What a Small Helical Binder Needs at a Mixed Greasy and Charged Site

How does a small protein hold a surface that is greasy in the middle and charged around the edges? Oily side chains can cover the greasy part, but they leave charged groups without partners. Polar side chains can answer the charges, but they sit poorly on oil. That is the problem here. The target is a putative quinol monooxygenase from Sphingomonadaceae, and the sequence shown may be one domain of it. The binder is a minibinder of 83 residues.

Target sequence: MHALFLTHSSTPGRRDELEAVWRRHMMPAIDANDGHLVYIYSFGTDPDTVGAFQLYRSKEDADAFVQSPAYLAYLNEARPLLAHDPDVTILEPRWVKGA

Starting binder sequence: SKEDEKFIKEAKELIKEMAKAKGQDEELAKKIKELAKKAAERYGEEELIEMIKKLIKNSDSDTLFLIYAPHFLFYFKDFIRRQ

Computed backbone of the complex, before any changes:
């Protein structure tokens, strides 16, 4: 298993628009992707922050998804809504409940 | 070409540094944007896409690198659109 935690910051006041872009491109692709074991899309307490925890079946599945058309379409449409590049942390799961 | 190889090498190094910084280094972001601006003066979109694909294929398969590499392409697209 291979996990990552990603944080995006929207430009001020545009987090709902960023979510809408995510729902158009990412949500259907994640829902259809057997390589995603868990995906949690969250709003941060900062009004411009979103966080996404992602648990993949394998590193290879994670690598394939971040090169997928859906991921790239999301980035292309989301770019004007992002304040900066994402903060990403790679995680090695040691124990998982419920997946 | 020799100029293309220099560009690919510089782009690869900047993307690696951005991956180490987890996207949180404004000086690196400025350098990446400047390189993308120079690339927009020299290359078409399809040429740059192929160069980035080669860069990804020739790197060790680091998930962080794969996440940040497309951001360079999208900076390039932003400059193309503004022209």

On the target, Val66, Leu72, Leu75, Val88 and Ile90 supply much of the grease, while Lys59, Asp63, Arg79, Asp85 and Asp87 supply charge. Everything below is computed, not measured: the structures are models, and so is each verdict on whether an edit helps, harms or leaves binding alone. Each candidate is compared with the parent, the best design so far. The model cannot place the starting design on the target with confidence, so the first parent has no contacts to read.

What happens if F74V trims a large aromatic side chain in the binder's last helix to a small aliphatic one? Phe74 has no dependable contacts in the parent.
Prediction: the candidate is about as likely to bind as the parent, by the model, and the parent stays. Val74 has no trustworthy placement either, so the contacts cannot say why the loss of the ring goes unnoticed.

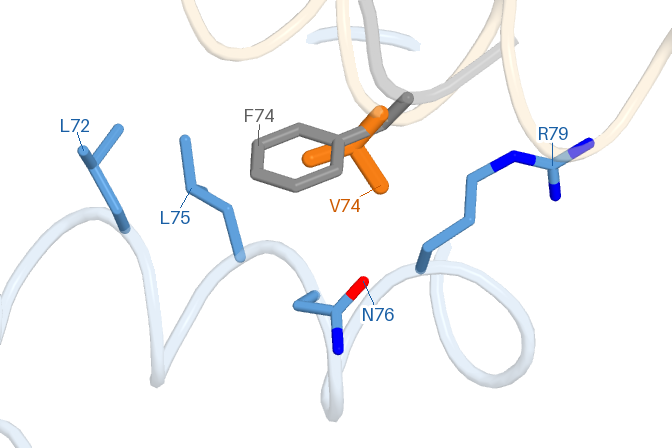
Close-up of F74V, with the old side chain in gray, the new one in orange and target residues Leu72, Leu75, Asn76 and Arg79 in blue. Each close-up shows one of several predicted models, with close polar atoms joined by dashes; the text counts only contacts that most of the models share.

What if Q24F puts an aromatic ring in a binder loop while Y75D swaps a ring for a negative charge in the last helix? Neither old residue has a reliable contact to lose.
Prediction: less likely to bind, by the model, so the parent stays. The pose remains uncertain. The edits arrive together, and nothing in the contacts separates them or explains the drop.

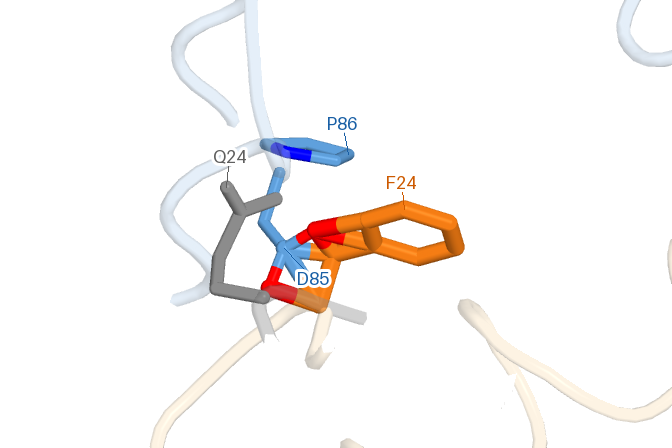
Close-up of Q24F near target residues Asp85 and Pro86, with the old binder laid onto the new pose.

Can the last helix take T63N near its start and H71R further along? One edit exchanges a small hydroxyl side chain for an amide, and the other brings a full positive charge. The parent's contacts at both places are still unreadable.
Prediction: by the model, this candidate is less likely to bind, and neither edit is kept. The new residues have no firm placement, so the cause stays open.

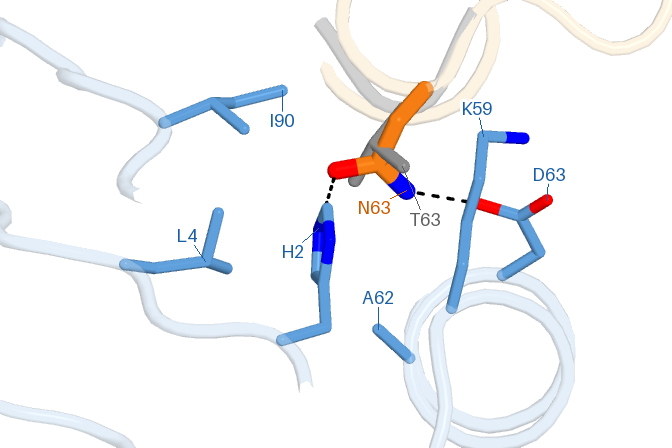
Close-up of T63N, with target residues His2, Leu4, Lys59, Ala62, Asp63 and Ile90 drawn.

What do K22M, which removes a positive charge from a binder loop, and L66P, which places a proline within the last helix, do together? Again, the parent offers no dependable contacts for Lys22 or Leu66.
Prediction: the model makes it less likely to bind, and the parent is unchanged. No confident contacts appear. Proline lacks the backbone hydrogen that helices use for bonding, so L66P may disturb the helix, though K22M could share the blame.

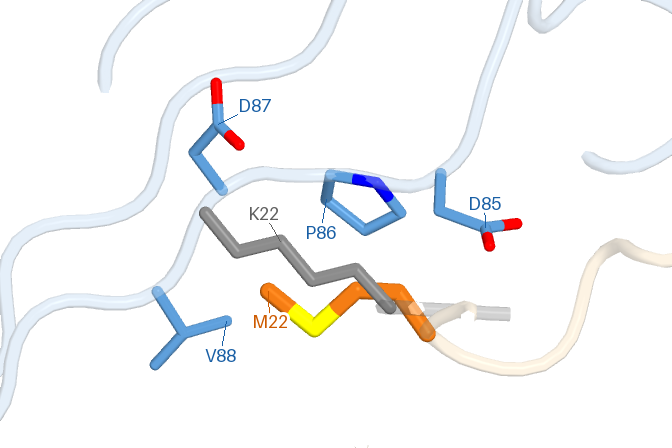
Close-up of K22M beside target residues Asp85, Pro86, Asp87 and Val88, with the old binder laid onto the new pose.

What if three edits come at once: G23H in the loop, with I67W and H71D in the last helix? The first adds a bulky side chain where there was none, the second enlarges a greasy one, and the third introduces a negative charge. None of the old residues has a settled contact.
Prediction: less likely to bind than the parent, by the model, and all three are dropped. The pose stays unresolved, so the loss cannot be assigned to any one of them.

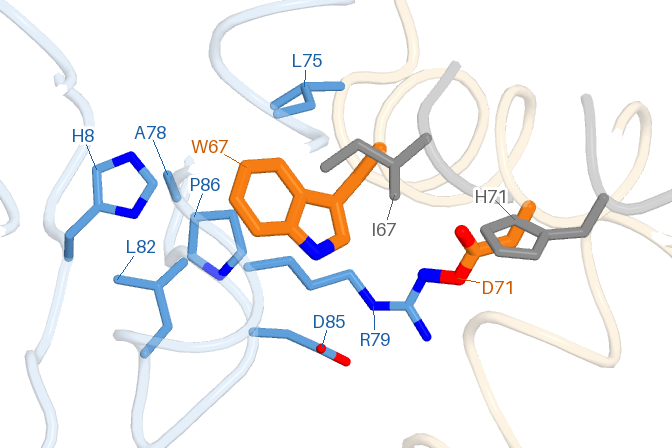
Close-up of I67W and H71D, with target residues His8, Leu75, Ala78, Arg79, Leu82, Asp85 and Pro86 drawn and the old binder laid onto the new pose.

Does it matter which positive side chain sits at loop position 22? K22R keeps the charge but changes the group that carries it, and L28V trims a greasy residue in the second helix. Neither old residue has a readable contact.
Prediction: this one is more likely to bind, by the model, and both edits carry forward into a new parent. The pose is now confident. Arg22 lies against target Asp87, forms a salt bridge with it and hydrogen-bonds to target Thr89, while Val28 has no lasting contact. Arginine's charge and several hydrogen-bonding groups plausibly suit this spot, but L28V is not ruled out as a contributor.

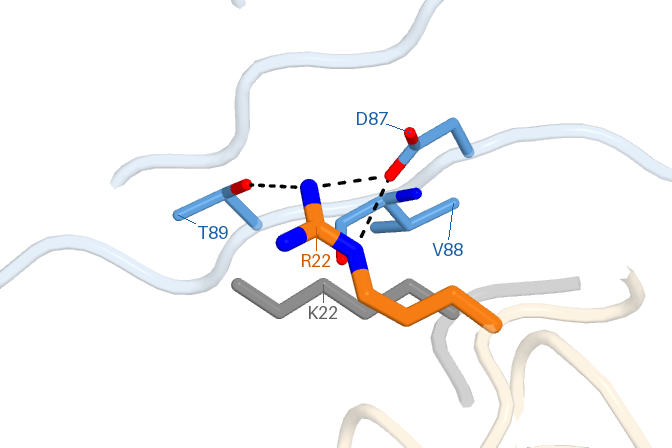
Close-up of K22R with target residues Asp87, Val88 and Thr89.

Can a flexible greasy side chain replace the proline in the last helix? The edit is P70M, and Pro70 rests against target Leu72 and Leu75.
Prediction: by the model, binding is about equally likely, and the parent keeps Pro70. Met70 touches target Tyr71 and Leu72 instead. Nearby, binder Leu66 gains target Val66 and Phe74 gains Leu72, while Ile67 loses Leu4 and Thr63 trades Ile90 for Leu4. One greasy contact set seems to stand in for another.

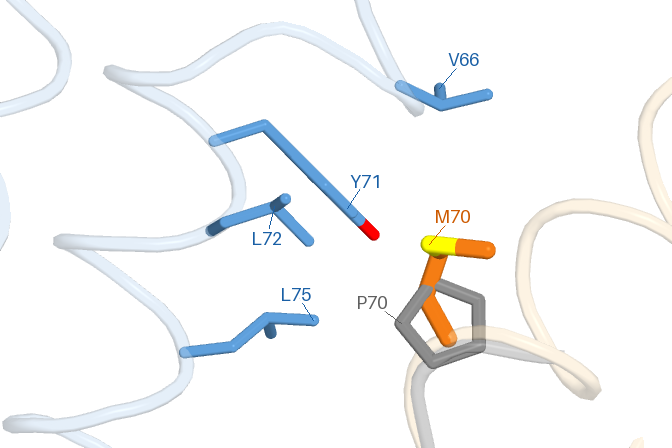
Close-up of P70M with target residues Val66, Tyr71, Leu72 and Leu75.

What follows from L64N, Y75F and D78E, all in the last helix? Leu64 covers target Val88 and Ile90, Tyr75 lies along target Arg79, and Asp78 forms a salt bridge with that same arginine.
Prediction: the candidate is less likely to bind, by the model, and the parent stands. The confident pose is gone, and these contacts with it. A polar amide facing Val88 and Ile90 is one plausible cost, but the three edits are not separated.

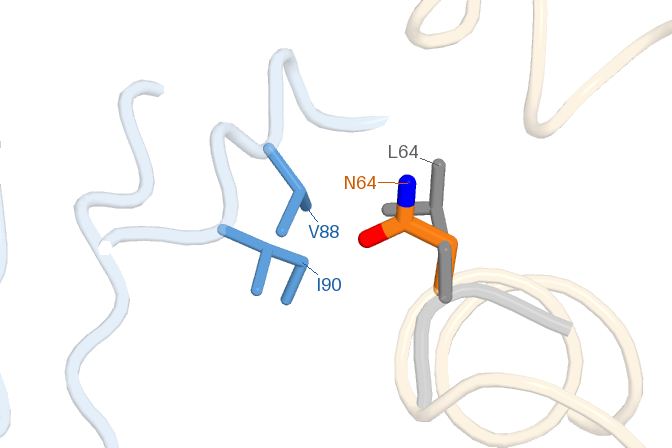
Close-up of L64N with target residues Val88 and Ile90.

What if L64A shrinks one greasy residue while L66F enlarges another? Leu64 covers target Val88 and Ile90, and Leu66 sits on target Asp63 and Gln67.
Prediction: more likely to bind, by the model, so both edits enter the parent. Ala64 keeps only Ile90, and Phe66 keeps both of its neighbors. Elsewhere, Thr63 swaps target Ile90 for Ala62, and Phe74 loses Asn76 while its backbone gains a hydrogen bond to Arg79. These modest shifts do not clearly explain the gain.

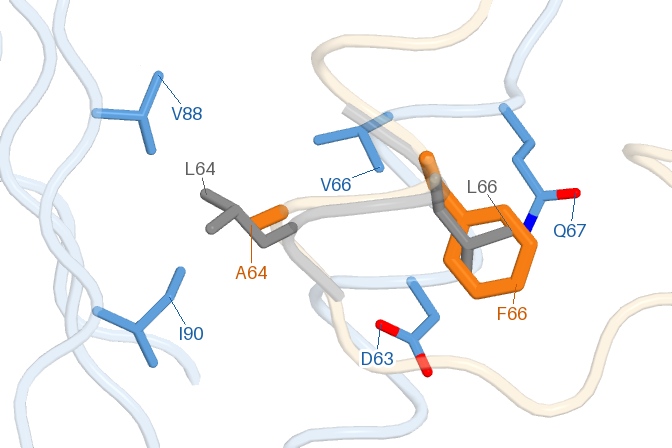
Close-up of L66F and L64A with target residues Asp63, Val66, Gln67, Val88 and Ile90.

How does F74V fare in this parent when K77M comes with it? Phe74 now lies on target Leu75 and Arg79, with a backbone hydrogen bond to Arg79, and Lys77 only grazes Asn76 and Arg79.
Prediction: much less likely to bind, by the model, and the parent stays. The model no longer places the binder confidently. F74V alone made no difference in the starting design, so the size of this fall remains unexplained.

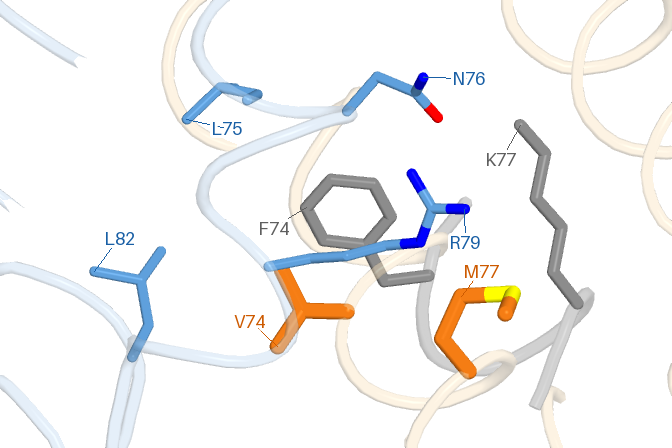
Close-up of F74V and K77M with target residues Leu75, Asn76, Arg79 and Leu82.

Is the loop just before the last helix free to change? D62P tests it alone, at a residue that makes only light contact with target Lys59 and Asp63.
Prediction: the model makes this candidate much less likely to bind, and Asp62 remains. No confident contact survives. Proline restricts the backbone, so the likely harm is to the approach into the helix rather than to Asp62's slight contacts.

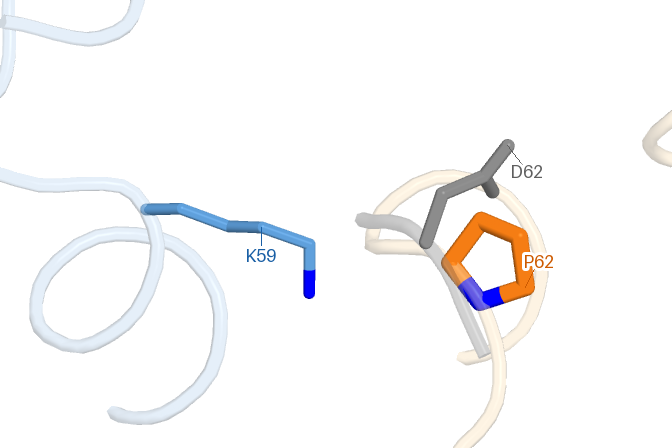
Close-up of D62P with target residue Lys59.

What if F74V returns with P70Q and R82Q? Pro70 touches target Leu72 and Leu75. Phe74 still lies on Leu75 and Arg79, with its backbone bonded to Arg79, and Arg82 has no lasting contact.
Prediction: the candidate is more likely to bind, by the model, and all three edits carry forward. Gln70 hydrogen-bonds to the backbone of target Val66, Val74 touches Leu75, Asn76 and Arg79, and Gln82 stays idle. Ile56 gains target Gln67, Thr63 gains Leu4 and Ala64 gains Val88, while Arg22 keeps its salt bridge but lies less closely on Asp87. Glutamine's side chain can make a hydrogen bond that proline's cannot, which may help, though the edits are not isolated.

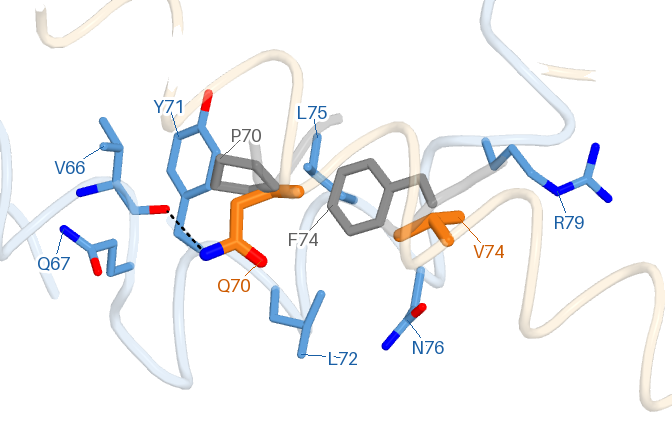
Close-up of F74V and P70Q with target residues Val66, Gln67, Tyr71, Leu72, Leu75, Asn76 and Arg79, and the old binder laid onto the new pose.

Does lysine serve at position 22 after all, if A64E comes with it? Arg22 holds target Asp87 by a salt bridge and Thr89 by a hydrogen bond, and Ala64 touches Val88 and Ile90.
Prediction: less likely to bind, by the model, and neither edit is kept. Lys22 rests on Asp87 and bonds to the backbone of Val88, but the salt bridge and the Thr89 bond are absent. Glu64 keeps only Ile90. New contacts by Gln24, Gln70 and Lys77 do not rescue the candidate. A charged glutamate beside greasy residues is a plausible cost, as is the weaker hold on Asp87.

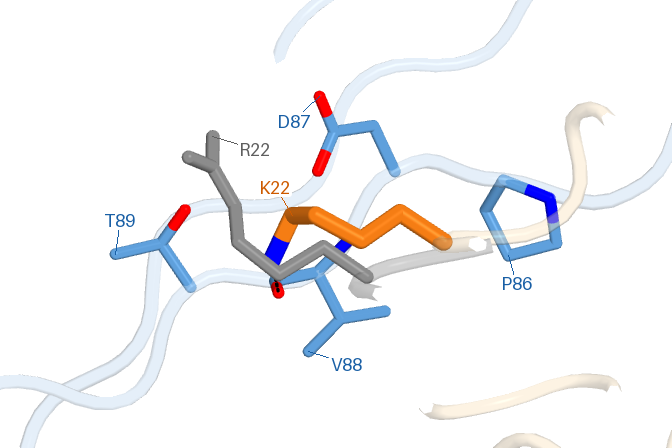
Close-up of R22K with target residues Pro86, Asp87, Val88 and Thr89.

How much does a single methylene group matter at position 67? I67V trims the side chain and changes nothing else. Ile67 sits on target Val66 and Val88.
Prediction: by the model, the shorter side chain makes binding less likely, and Ile67 stays. Val67 touches the same two residues, and Arg22 and Gln70 even gain contacts, so the contact list does not show the loss. Thinner greasy coverage is a reasonable guess.

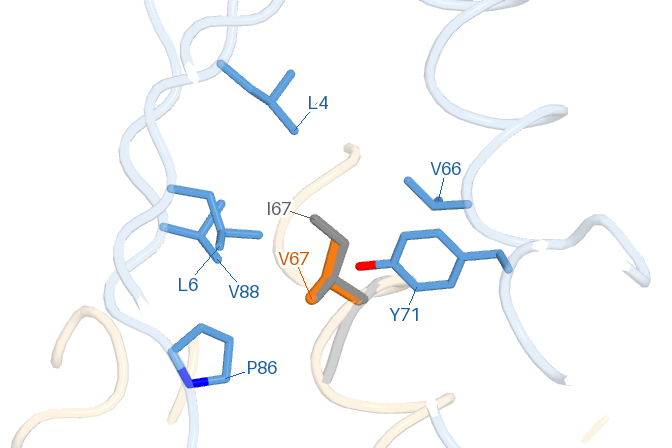
Close-up of I67V with target residues Leu4, Leu6, Val66, Tyr71, Pro86 and Val88.

Does position 66 need its aromatic ring? F66I, made alone, offers a smaller, branched aliphatic side chain. Phe66 rests on target Asp63 and Gln67.
Prediction: the candidate is more likely to bind, by the model, and Ile66 joins the parent. It keeps both contacts and adds target Val66. Arg22 again lies on Asp87 and Tyr75 on Arg79, while Met18 leaves Asp85. A compact aliphatic group probably suits the greasy valine.

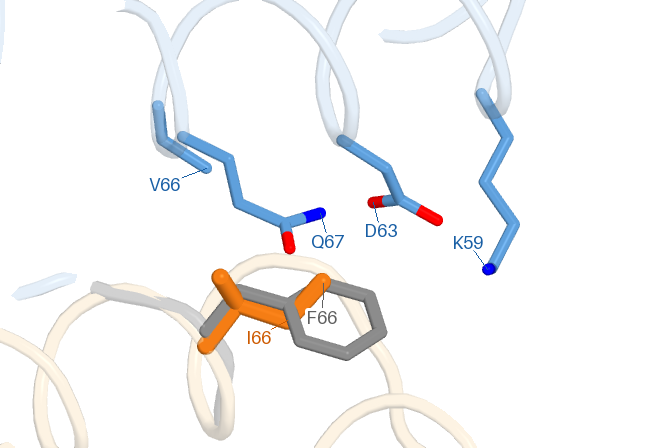
Close-up of F66I with target residues Lys59, Asp63, Val66 and Gln67.

Could a ring replace the charge at position 22 while T63Q lengthens a polar residue? The other edit is R22F. Arg22 has its salt bridge to target Asp87 and its bond to Thr89. Thr63 hydrogen-bonds to His2 and Asp63 and touches Leu4, Ala62 and Val66.
Prediction: less likely to bind, by the model, so the parent is unchanged. Phe22 touches only Thr89. Gln63 keeps its greasy neighbors and the His2 bond, and adds bonds to Tyr56 and the backbone of Ala62. Phenylalanine has no charge to offer Asp87, the likeliest cost here, though T63Q may matter too.

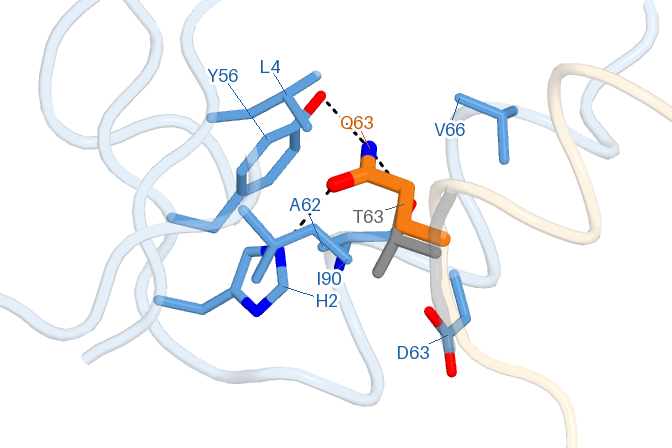
Close-up of T63Q with target residues His2, Leu4, Tyr56, Ala62, Asp63, Val66 and Ile90.

What if R22K comes with A64L, a greasy edit this time? Arg22 still bridges to target Asp87 and bonds to Thr89, and Ala64 covers Val88 and Ile90.
Prediction: this pair is less likely to bind, by the model, and the parent holds. Leu64 touches the same two residues as alanine, but Lys22 makes only faint contact with the loop and strand around Asp87. The lost salt bridge is the visible change, although the larger Leu64 cannot be cleared.

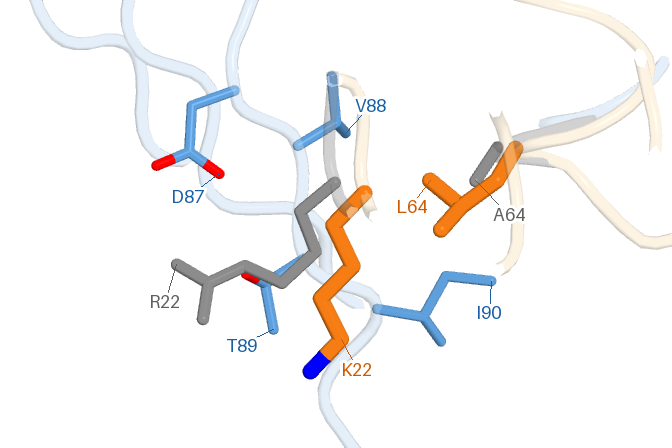
Close-up of R22K and A64L with target residues Asp87, Val88, Thr89 and Ile90.

Can the end of the last helix take V74Y, Y75F and R81D? Val74 touches target Leu75 and Arg79, Tyr75 lies on Arg79 and Asp85 and hydrogen-bonds to Asp85, and Arg81 just reaches Asn76.
Prediction: less likely to bind, by the model, and all three are set aside. Tyr74 gains a bond to the backbone of Leu72 and a contact with Asn76, but Phe75 merely grazes Arg79 and Asp85, and Asp81 brushes Arg79. Phenylalanine lacks the hydroxyl that tyrosine offers Asp85, a probable part of the loss.

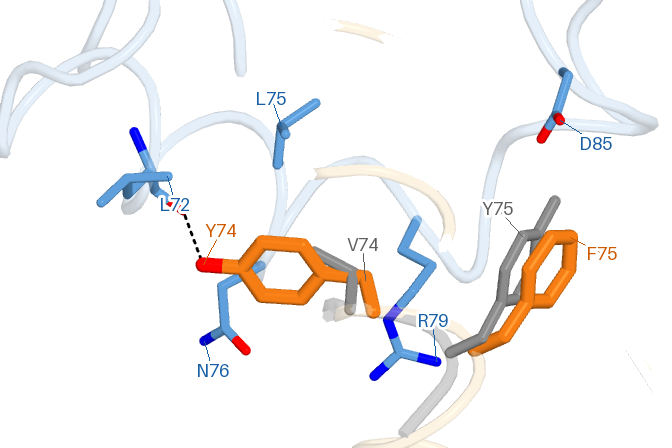
Close-up of V74Y and Y75F with target residues Leu72, Leu75, Asn76, Arg79 and Asp85.

What do I15L, K77M and D78E do together? Ile15, in the first helix, has no lasting contact. Lys77 grazes target Asn76, and Asp78 lies on Arg79 in a salt bridge.
Prediction: more likely to bind, by the model, and all three edits carry forward. Leu15 still touches nothing lasting, Met77 brushes Leu72 and Asn76, and Glu78 keeps the salt bridge. Met18 regains Asp85 and Gln70 gains Tyr71, while Arg22 lies less closely on Asp87. The contacts do not explain the gain.

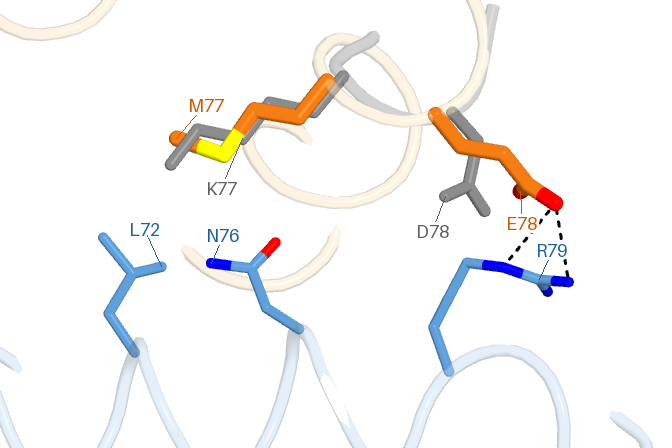
Close-up of D78E and K77M with target residues Leu72, Asn76 and Arg79.

That parent is the overall best. It differs from the starting design by I15L, K22R, L28V, L64A, L66I, P70Q, F74V, K77M, D78E and R82Q. The model makes it far more likely to bind than the start, and places it with confidence.

Final binder sequence: SKEDEKFIKEAKELLKEMAKARGQDEEVAKKIKELAKKAAERYGEEELIEMIKKLIKNSDSDTAFIIYAQHFLVYFMEFIRQQ

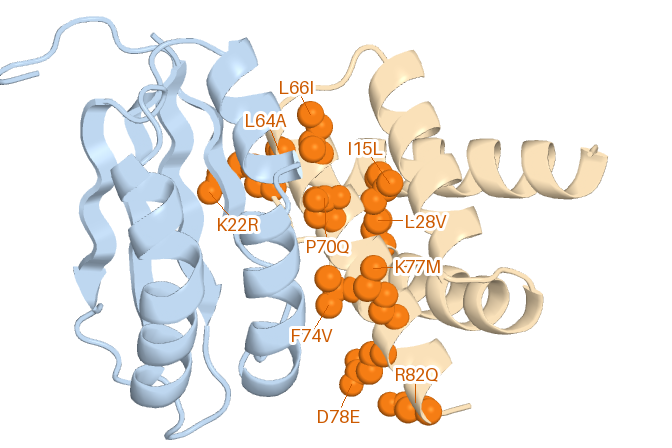
The whole final complex, with the target in pale blue, the binder in pale orange and the side chains that differ from the start as orange spheres.

What, then, does this target want from a binder? The predictions favor one helix, from about Thr63 to Glu78, laid over the greasy patch, with a charged anchor from the loop at Arg22. At 22 they favor arginine, which pairs with target Asp87 and bonds to Thr89. Lysine, methionine and phenylalanine all sit in losing candidates, though always beside another edit.

Along the helix, the greasy positions seem to want aliphatic side chains of fitted size. Position 66 favors isoleucine over phenylalanine, and 67 favors isoleucine over valine; both comparisons are clean. At 64, alanine sits in the best design, while asparagine, glutamate and leucine appear only in losing combinations once alanine's rivals are tested as edits. Valine at 74 depends on its company: neutral alone, it appears in both a badly losing candidate and a winning one.

The polar positions need partners. Thr63 bonds to target His2 and Asp63, Gln70 to the backbone of Val66, and Tyr75 to Asp85. Replacements at 63 and 75 lose each time, but never alone. At 70, methionine merely matches proline, and glutamine wins only in company. An acid at 78 answers Arg79, and these trials do not settle whether aspartate or glutamate is better. Tyr68, never edited, bonds to the backbone of Pro86 and Val88 in the final model, so it is sensible to keep.

What to avoid? Most clearly, proline at 62, which is sharply unfavorable by itself. With less certainty, avoid proline at 66, polar or charged side chains at 64, and the loss of positive charge at 22. The broad lesson is to match grease with well-sized grease, give each charge an opposite partner, and leave the backbone leading into the helix undisturbed.